Q: The target is a bacterial DUF4926 domain-containing protein, possibly just one domain of it: MREHEPVVILADRREHGLQKGDIGAVVHVYGDGEAYEVEFVSGNGQTVAVLTLAASEIRSLAKTEILHVRELASA

The starting binder is an antibody Fv: VH: QVQLQQWGAGLLKPSETLSLTCAVYGGEDSYALMSWIRQPPGKGLEWIGEISVNGSPNYNPSLKSRVTMSVDTSKNQFSLKVSSVTAADTAVYFCARHDHRKPTDIVWGKGTTVTVSS VL: QSVLTQPPSASGTPGQRVSISCSGSSSDDGEPVVWWYQQLPGTAPKLLIFPGNTRPSGVPDRFSGSKSGTSASLAISGLRSEDEADYYCAALYFKTHTTVFGTGTKVTVL

Computed backbone of the complex, before any changes:
């Protein structure tokens, strides 16, 4: 996965308001893809979280996938 | 150029609460990650935890029950509290800030010496 | 994953190569990312080697890192007197999302 690439988080991170299937963008790549900094943004452009995630905690979007939205829970 | 300024009480009695603040000057705060690290006199570094402006903190499991980190985004200030201190909490406490987009650009505070007396 | 063990000291004469090991005790949490800090006396640590064994801008190329499984190593080639410092590895463990510092190594230049 490369910088600016959209990725899907593979598990819930409820402490950060995130659920499995949420889509983020890579903002930094560590080494040869050992880990990533991933930003998750709400529909109004506000950053929900930026997380350091292992390669195994995310995946790329498939070209055959249709994107869906998830409404954030009130804090 | 990002700069950090640290402050807080330097001398505590056992059972008191350590409270330190780290203010960030310059740089964008939306991608900031603040780490807190301590170093007892003559000893090695110990990671206390980290907090980003947008999320919950991650704490060292051995300290988690006594540690609280918070951020005031309006003031660009990061806070550390350690409750129920003992002599084992005597150390120099550092804040270290980096940007999630450029994590090699780490800026360290100068450190705050905290002494827990009897 | 609670302990990263380093030798307490290492030494060499100017021009020699010094290596510092950093050993973890478990792989059950997956392989961590590892980086290295240099700490000169009386100062805050300075980033020396970034994950992927890359050097940040301004770090001399005589510093290099390597990693295999739960072990990592820092090498200092062409040792200089200004390299006399404490060196720490650090690891991020993703299952717990925690960072652990190594026990530290004092490098002495003879």

Where do they meet?

A: Mostly on the target's strands, around V27 to Y30, E34 to E39 and V48 to L53, with further contacts near E15. Numbering is sequential along each chain, not by an antibody scheme. All structures and binding outcomes here are computed, not measured.

Q: Heavy-chain R101, in CDR-H3, rests against target V27. Does R101→Q tighten or loosen the complex?

A: Neither; modelled binding is about the same, so arginine stays. Glutamine only grazes target V27 and H28, which suggests the positive charge contributes little here.

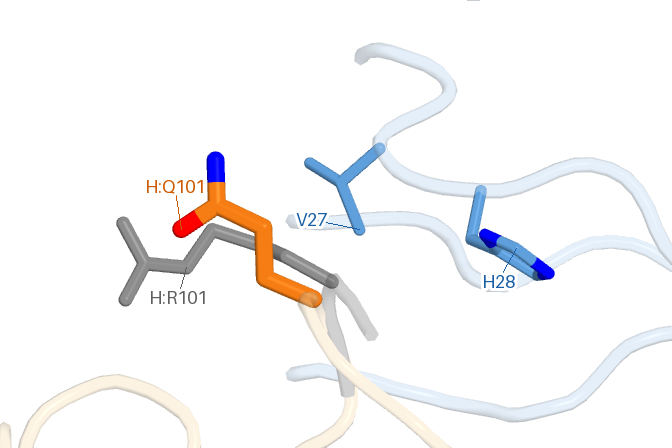
Heavy-chain R101→Q, with the old side chain gray, the new one orange, and target V27 and H28 blue. In every panel, a dashed line is a polar contact in that particular model; the text follows the consensus of the predictions, so the two can differ.

Q: Light-chain F94, in CDR-L3, covers target A35, T52, L53 and A54. Does F94→Y make the association less stable?

A: No, predicted stability is about the same, and the mutation is not kept. Tyrosine covers that patch and also reaches target E57. Other contacts come and go, apparently with no net benefit.

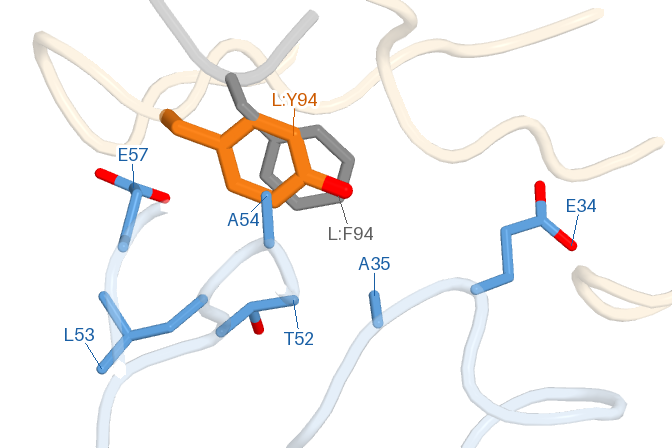
Light-chain F94→Y with target A35, T52, L53, A54 and E57.

Q: Light-chain P51, in CDR-L2, lies against target Y30. Give me a call on P51→A: keep, cut, or indifferent?

A: Cut; predicted binding worsens. The mutant cannot be placed reliably on the target, so its contacts are unknown. Proline may supply both a surface for the tyrosine ring and a stiffer loop.

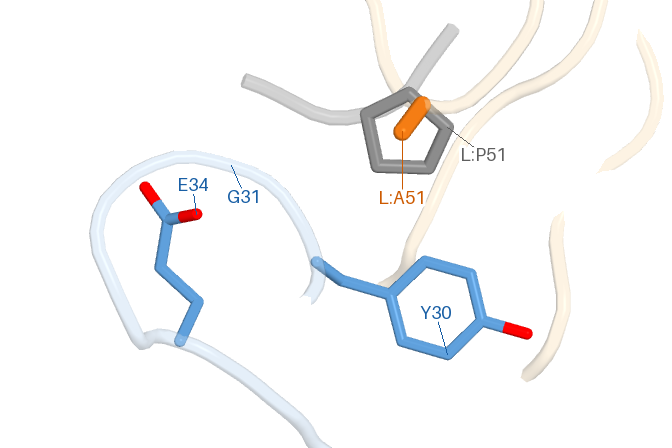
Light-chain P51→A with target Y30, G31 and E34.

Q: I need a binder at least as good as the best design so far. Does light-chain F94→V, replacing the ring over target A35 and T52 to A54, clear that bar?

A: Yes, it is predicted to surpass it, and valine is carried forward. It touches the same patch, while light-chain V33 and W35 now meet target Y30. A smaller side chain may let the light chain settle better, although light-chain L92 and H97 lose contacts and light-chain E31 nears the like-charged target E34.

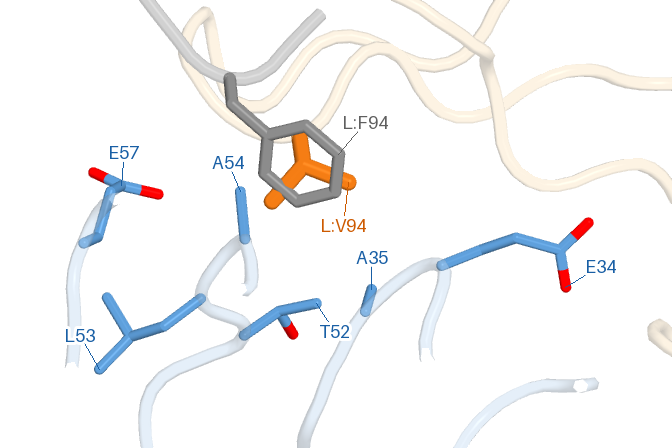
Light-chain F94→V with target A35, T52, L53 and A54.

Q: Heavy-chain H100, in CDR-H3, hydrogen-bonds to target E37 and touches V50. Is H100→R tolerated without loss of affinity?

A: Yes, computed affinity even improves, so arginine is kept. It lies along the same residues, forms a salt bridge with target E37, and hydrogen-bonds to target T52 and the V50 backbone. A long, positive side chain probably suits this acidic spot better than a short, mostly neutral histidine.

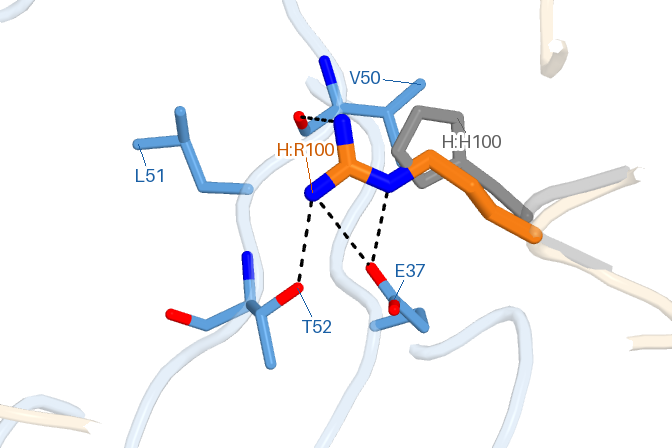
Heavy-chain H100→R with target E37, V50, L51 and T52.

Q: Heavy-chain P103, in the same loop, sits against target H28 and Y30. Would the P103→T mutant outcompete the best design so far?

A: No, it is expected to lose, so proline stays. Threonine hydrogen-bonds to target H28 but leaves Y30, and heavy-chain R100 loses its salt bridge and its bond to target T52. Proline's rigidity may hold the loop where that arginine works best.

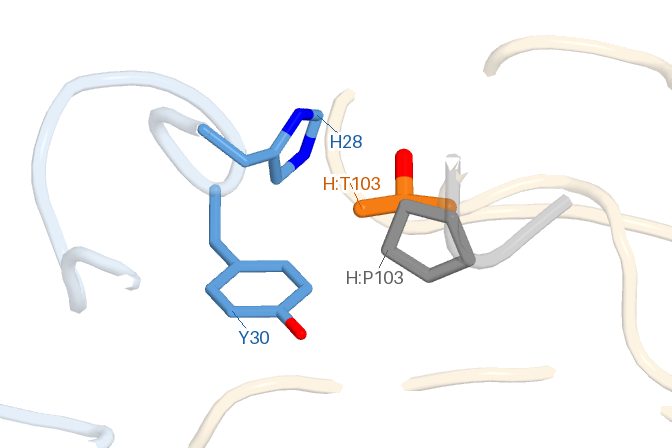
Heavy-chain P103→T with target H28 and Y30.

Q: Heavy-chain R100 engages target E37, V50 and T52. Does R100→K tighten or loosen the complex?

A: Neither; predicted binding hardly moves, and arginine remains. Lysine keeps the salt bridge and backbone hydrogen bond but drops the bond to target T52. Charge and reach seem to matter more than that bond.

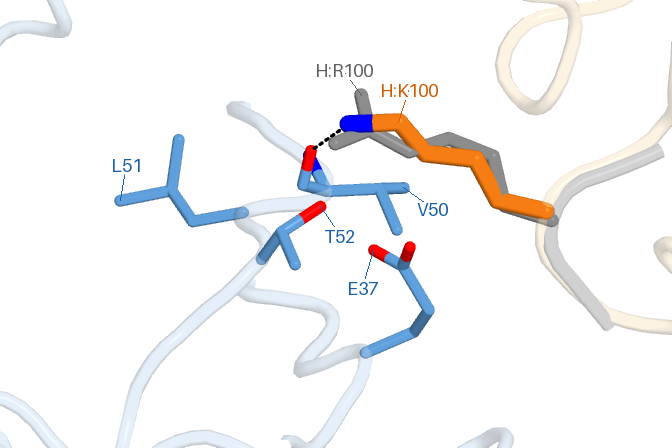
Heavy-chain R100→K with target E37, V50, L51 and T52.

Q: Light-chain V33, in CDR-L1, touches target Y30 and E34. Does V33→F make the association less stable?

A: Yes, the modelled association becomes far less stable, so valine stays. Phenylalanine additionally reaches target A35, but light-chain P51 comes off target Y30, and a salt bridge between light-chain K67 and target E34 disappears. The ring is probably too bulky and wedges its neighbours away.

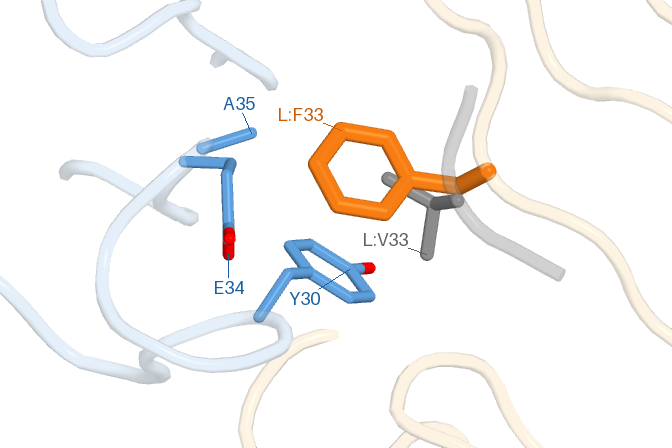
Light-chain V33→F with target Y30, E34 and A35.

Q: Light-chain H97, in CDR-L3, now only brushes target R13 and T52. What is the call on H97→S: keep, cut, or indifferent?

A: Indifferent; predicted binding is flat, and histidine remains. Serine makes no lasting contact, and neighbouring contacts with target A35 and A54 slip. The histidine apparently contributes little in this design.

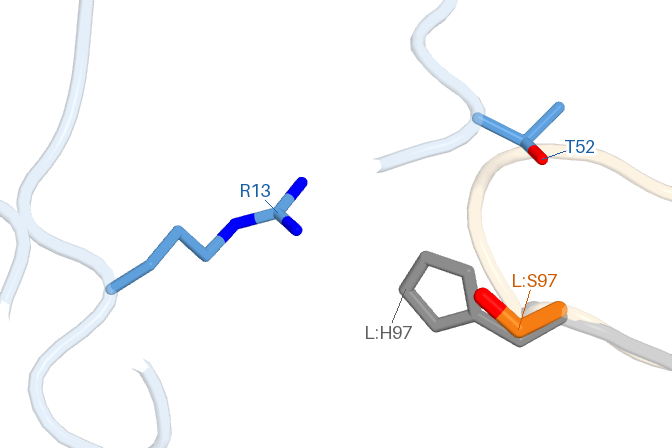
Light-chain H97→S with target R13 and T52.

Q: Light-chain V94 sits on target A35, T52, L53 and A54. Is the V94→L mutant at least as good as the best design so far?

A: Yes, it roughly matches it in the predictions, so valine stays. Leucine retains that patch except for target L53. Since tyrosine resembles phenylalanine and leucine resembles valine, the position seems to prefer aliphatic side chains to aromatic rings.

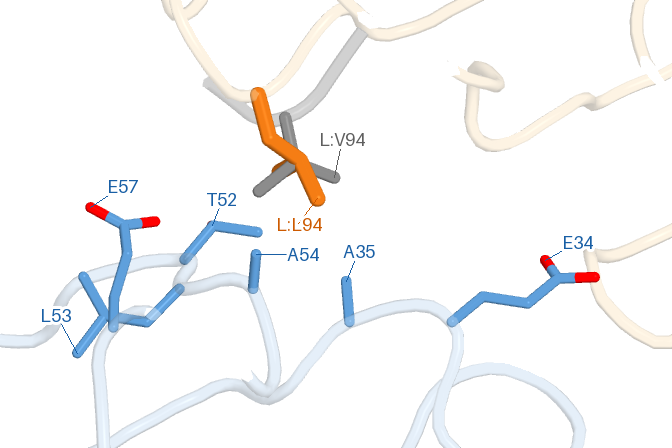
Light-chain V94→L with target A35, T52, L53 and A54.

Q: Heavy-chain S56, in CDR-H2, just skims target E15 and H16. Is S56→V tolerated without loss of affinity?

A: Yes, predicted affinity improves, and the mutation is carried forward. Valine nestles against both helical residues, and heavy-chain N54 gains a hydrogen bond to target H16. The added nonpolar bulk likely fills space that serine leaves open.

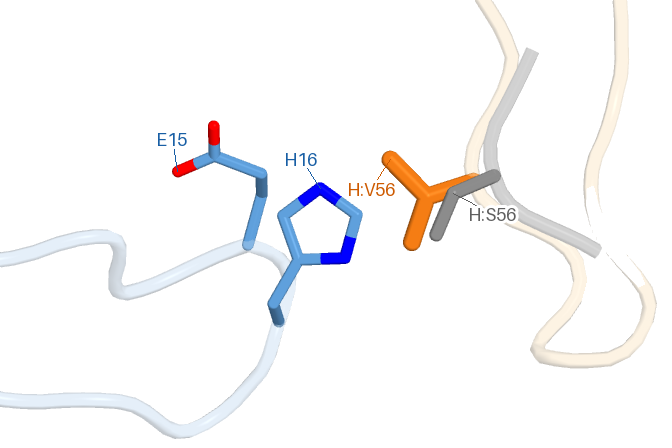
Heavy-chain S56→V with target E15 and H16.

Q: In this background heavy-chain R100 touches target L51 as well as E37, V50 and T52. Would R100→K now outcompete the best design so far?

A: Plausibly not; their modelled binding is evenly matched, and arginine stays. Lysine misses target L51 but keeps the salt bridge and hydrogen bonds, this time including the one to target T52. Again, either long cation seems to serve.

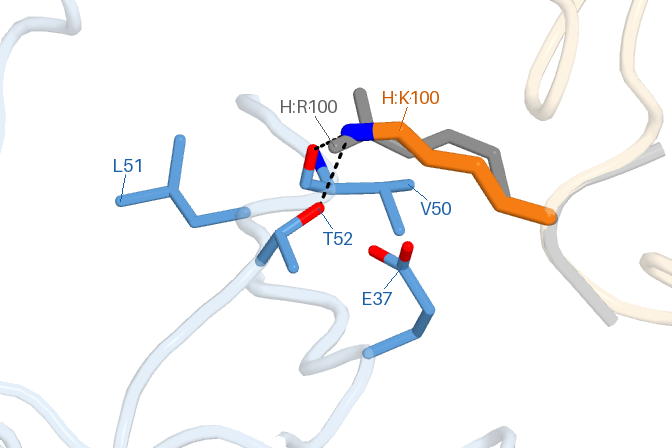
Heavy-chain R100→K beside target E37, V50, L51 and T52.

Q: Light-chain D29, in CDR-L1, has no persistent contact with the target. Does D29→Q tighten or loosen the complex?

A: Neither; computed binding is essentially unchanged, so aspartate remains. Glutamine also stays clear of the target, probably too far away for the lost charge to matter.

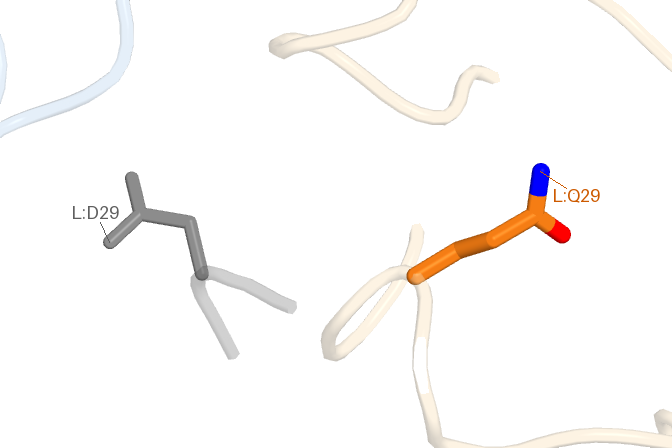
Light-chain D29→Q, with the old binder laid onto the new pose and no target residue near enough to draw.

Q: Heavy-chain Y31, in CDR-H1, hydrogen-bonds to target E39 and leans on it and on V50. Does Y31→K make the association less stable?

A: Yes, predicted stability falls, so tyrosine stays. Lysine touches the same residues and even forms a salt bridge with target E39. That may not repay the loss of the ring's broad surface and the cost of stripping water from a charge.

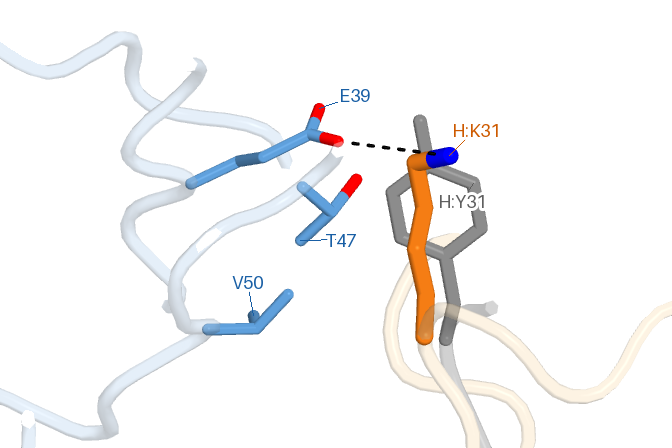
Heavy-chain Y31→K with target E39, T47 and V50.

Q: Light-chain D29 still lies off the interface. Keep, cut, or indifferent on D29→H?

A: Indifferent; modelled binding is flat, and aspartate remains. Histidine finds no steady partner either, consistent with a position that matters little.

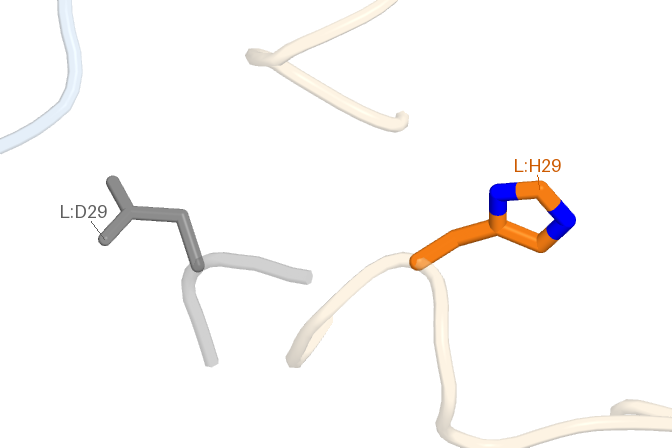
Light-chain D29→H, with the old binder overlaid on the new pose and no target residue close enough to show.

Q: Which design comes out best?

A: The one combining heavy-chain H100→R/S56→V with light-chain F94→V. It is predicted to bind far better than the start, with moderate confidence in the modelled interface. Its sequence is: VH: QVQLQQWGAGLLKPSETLSLTCAVYGGEDSYALMSWIRQPPGKGLEWIGEISVNGVPNYNPSLKSRVTMSVDTSKNQFSLKVSSVTAADTAVYFCARHDRRKPTDIVWGKGTTVTVSS VL: QSVLTQPPSASGTPGQRVSISCSGSSSDDGEPVVWWYQQLPGTAPKLLIFPGNTRPSGVPDRFSGSKSGTSASLAISGLRSEDEADYYCAALYVKTHTTVFGTGTKVTVL

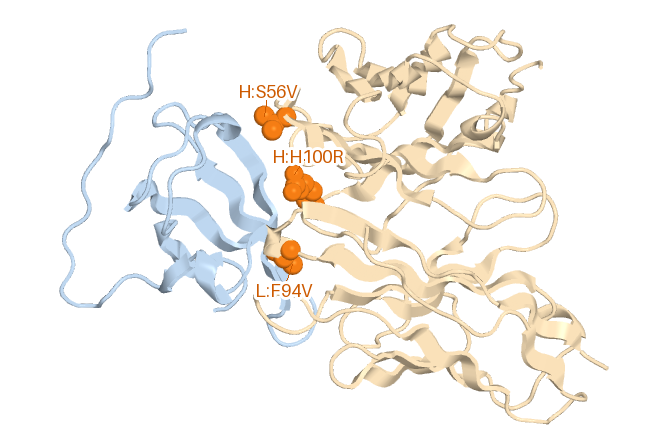
The whole final complex, with the target pale blue, the binder pale orange, and side chains that differ from the start as orange spheres.

Q: What does this target want from a binder?

A: The predictions favor a long cation, arginine or lysine, at heavy-chain 100 facing target E37. They also favor modest aliphatic side chains: valine or leucine at light-chain 94 over target A35, T52 and A54, and valine at heavy-chain 56 against target E15 and H16. Around target Y30, they favor keeping the prolines at heavy-chain 103 and light-chain 51, and above all avoiding a bulky ring in place of light-chain V33. At target E39 they prefer heavy-chain Y31 to lysine, so not every acidic residue calls for a positive partner. Heavy-chain 101 and light-chain 29 and 97 look indifferent to the mutations tried.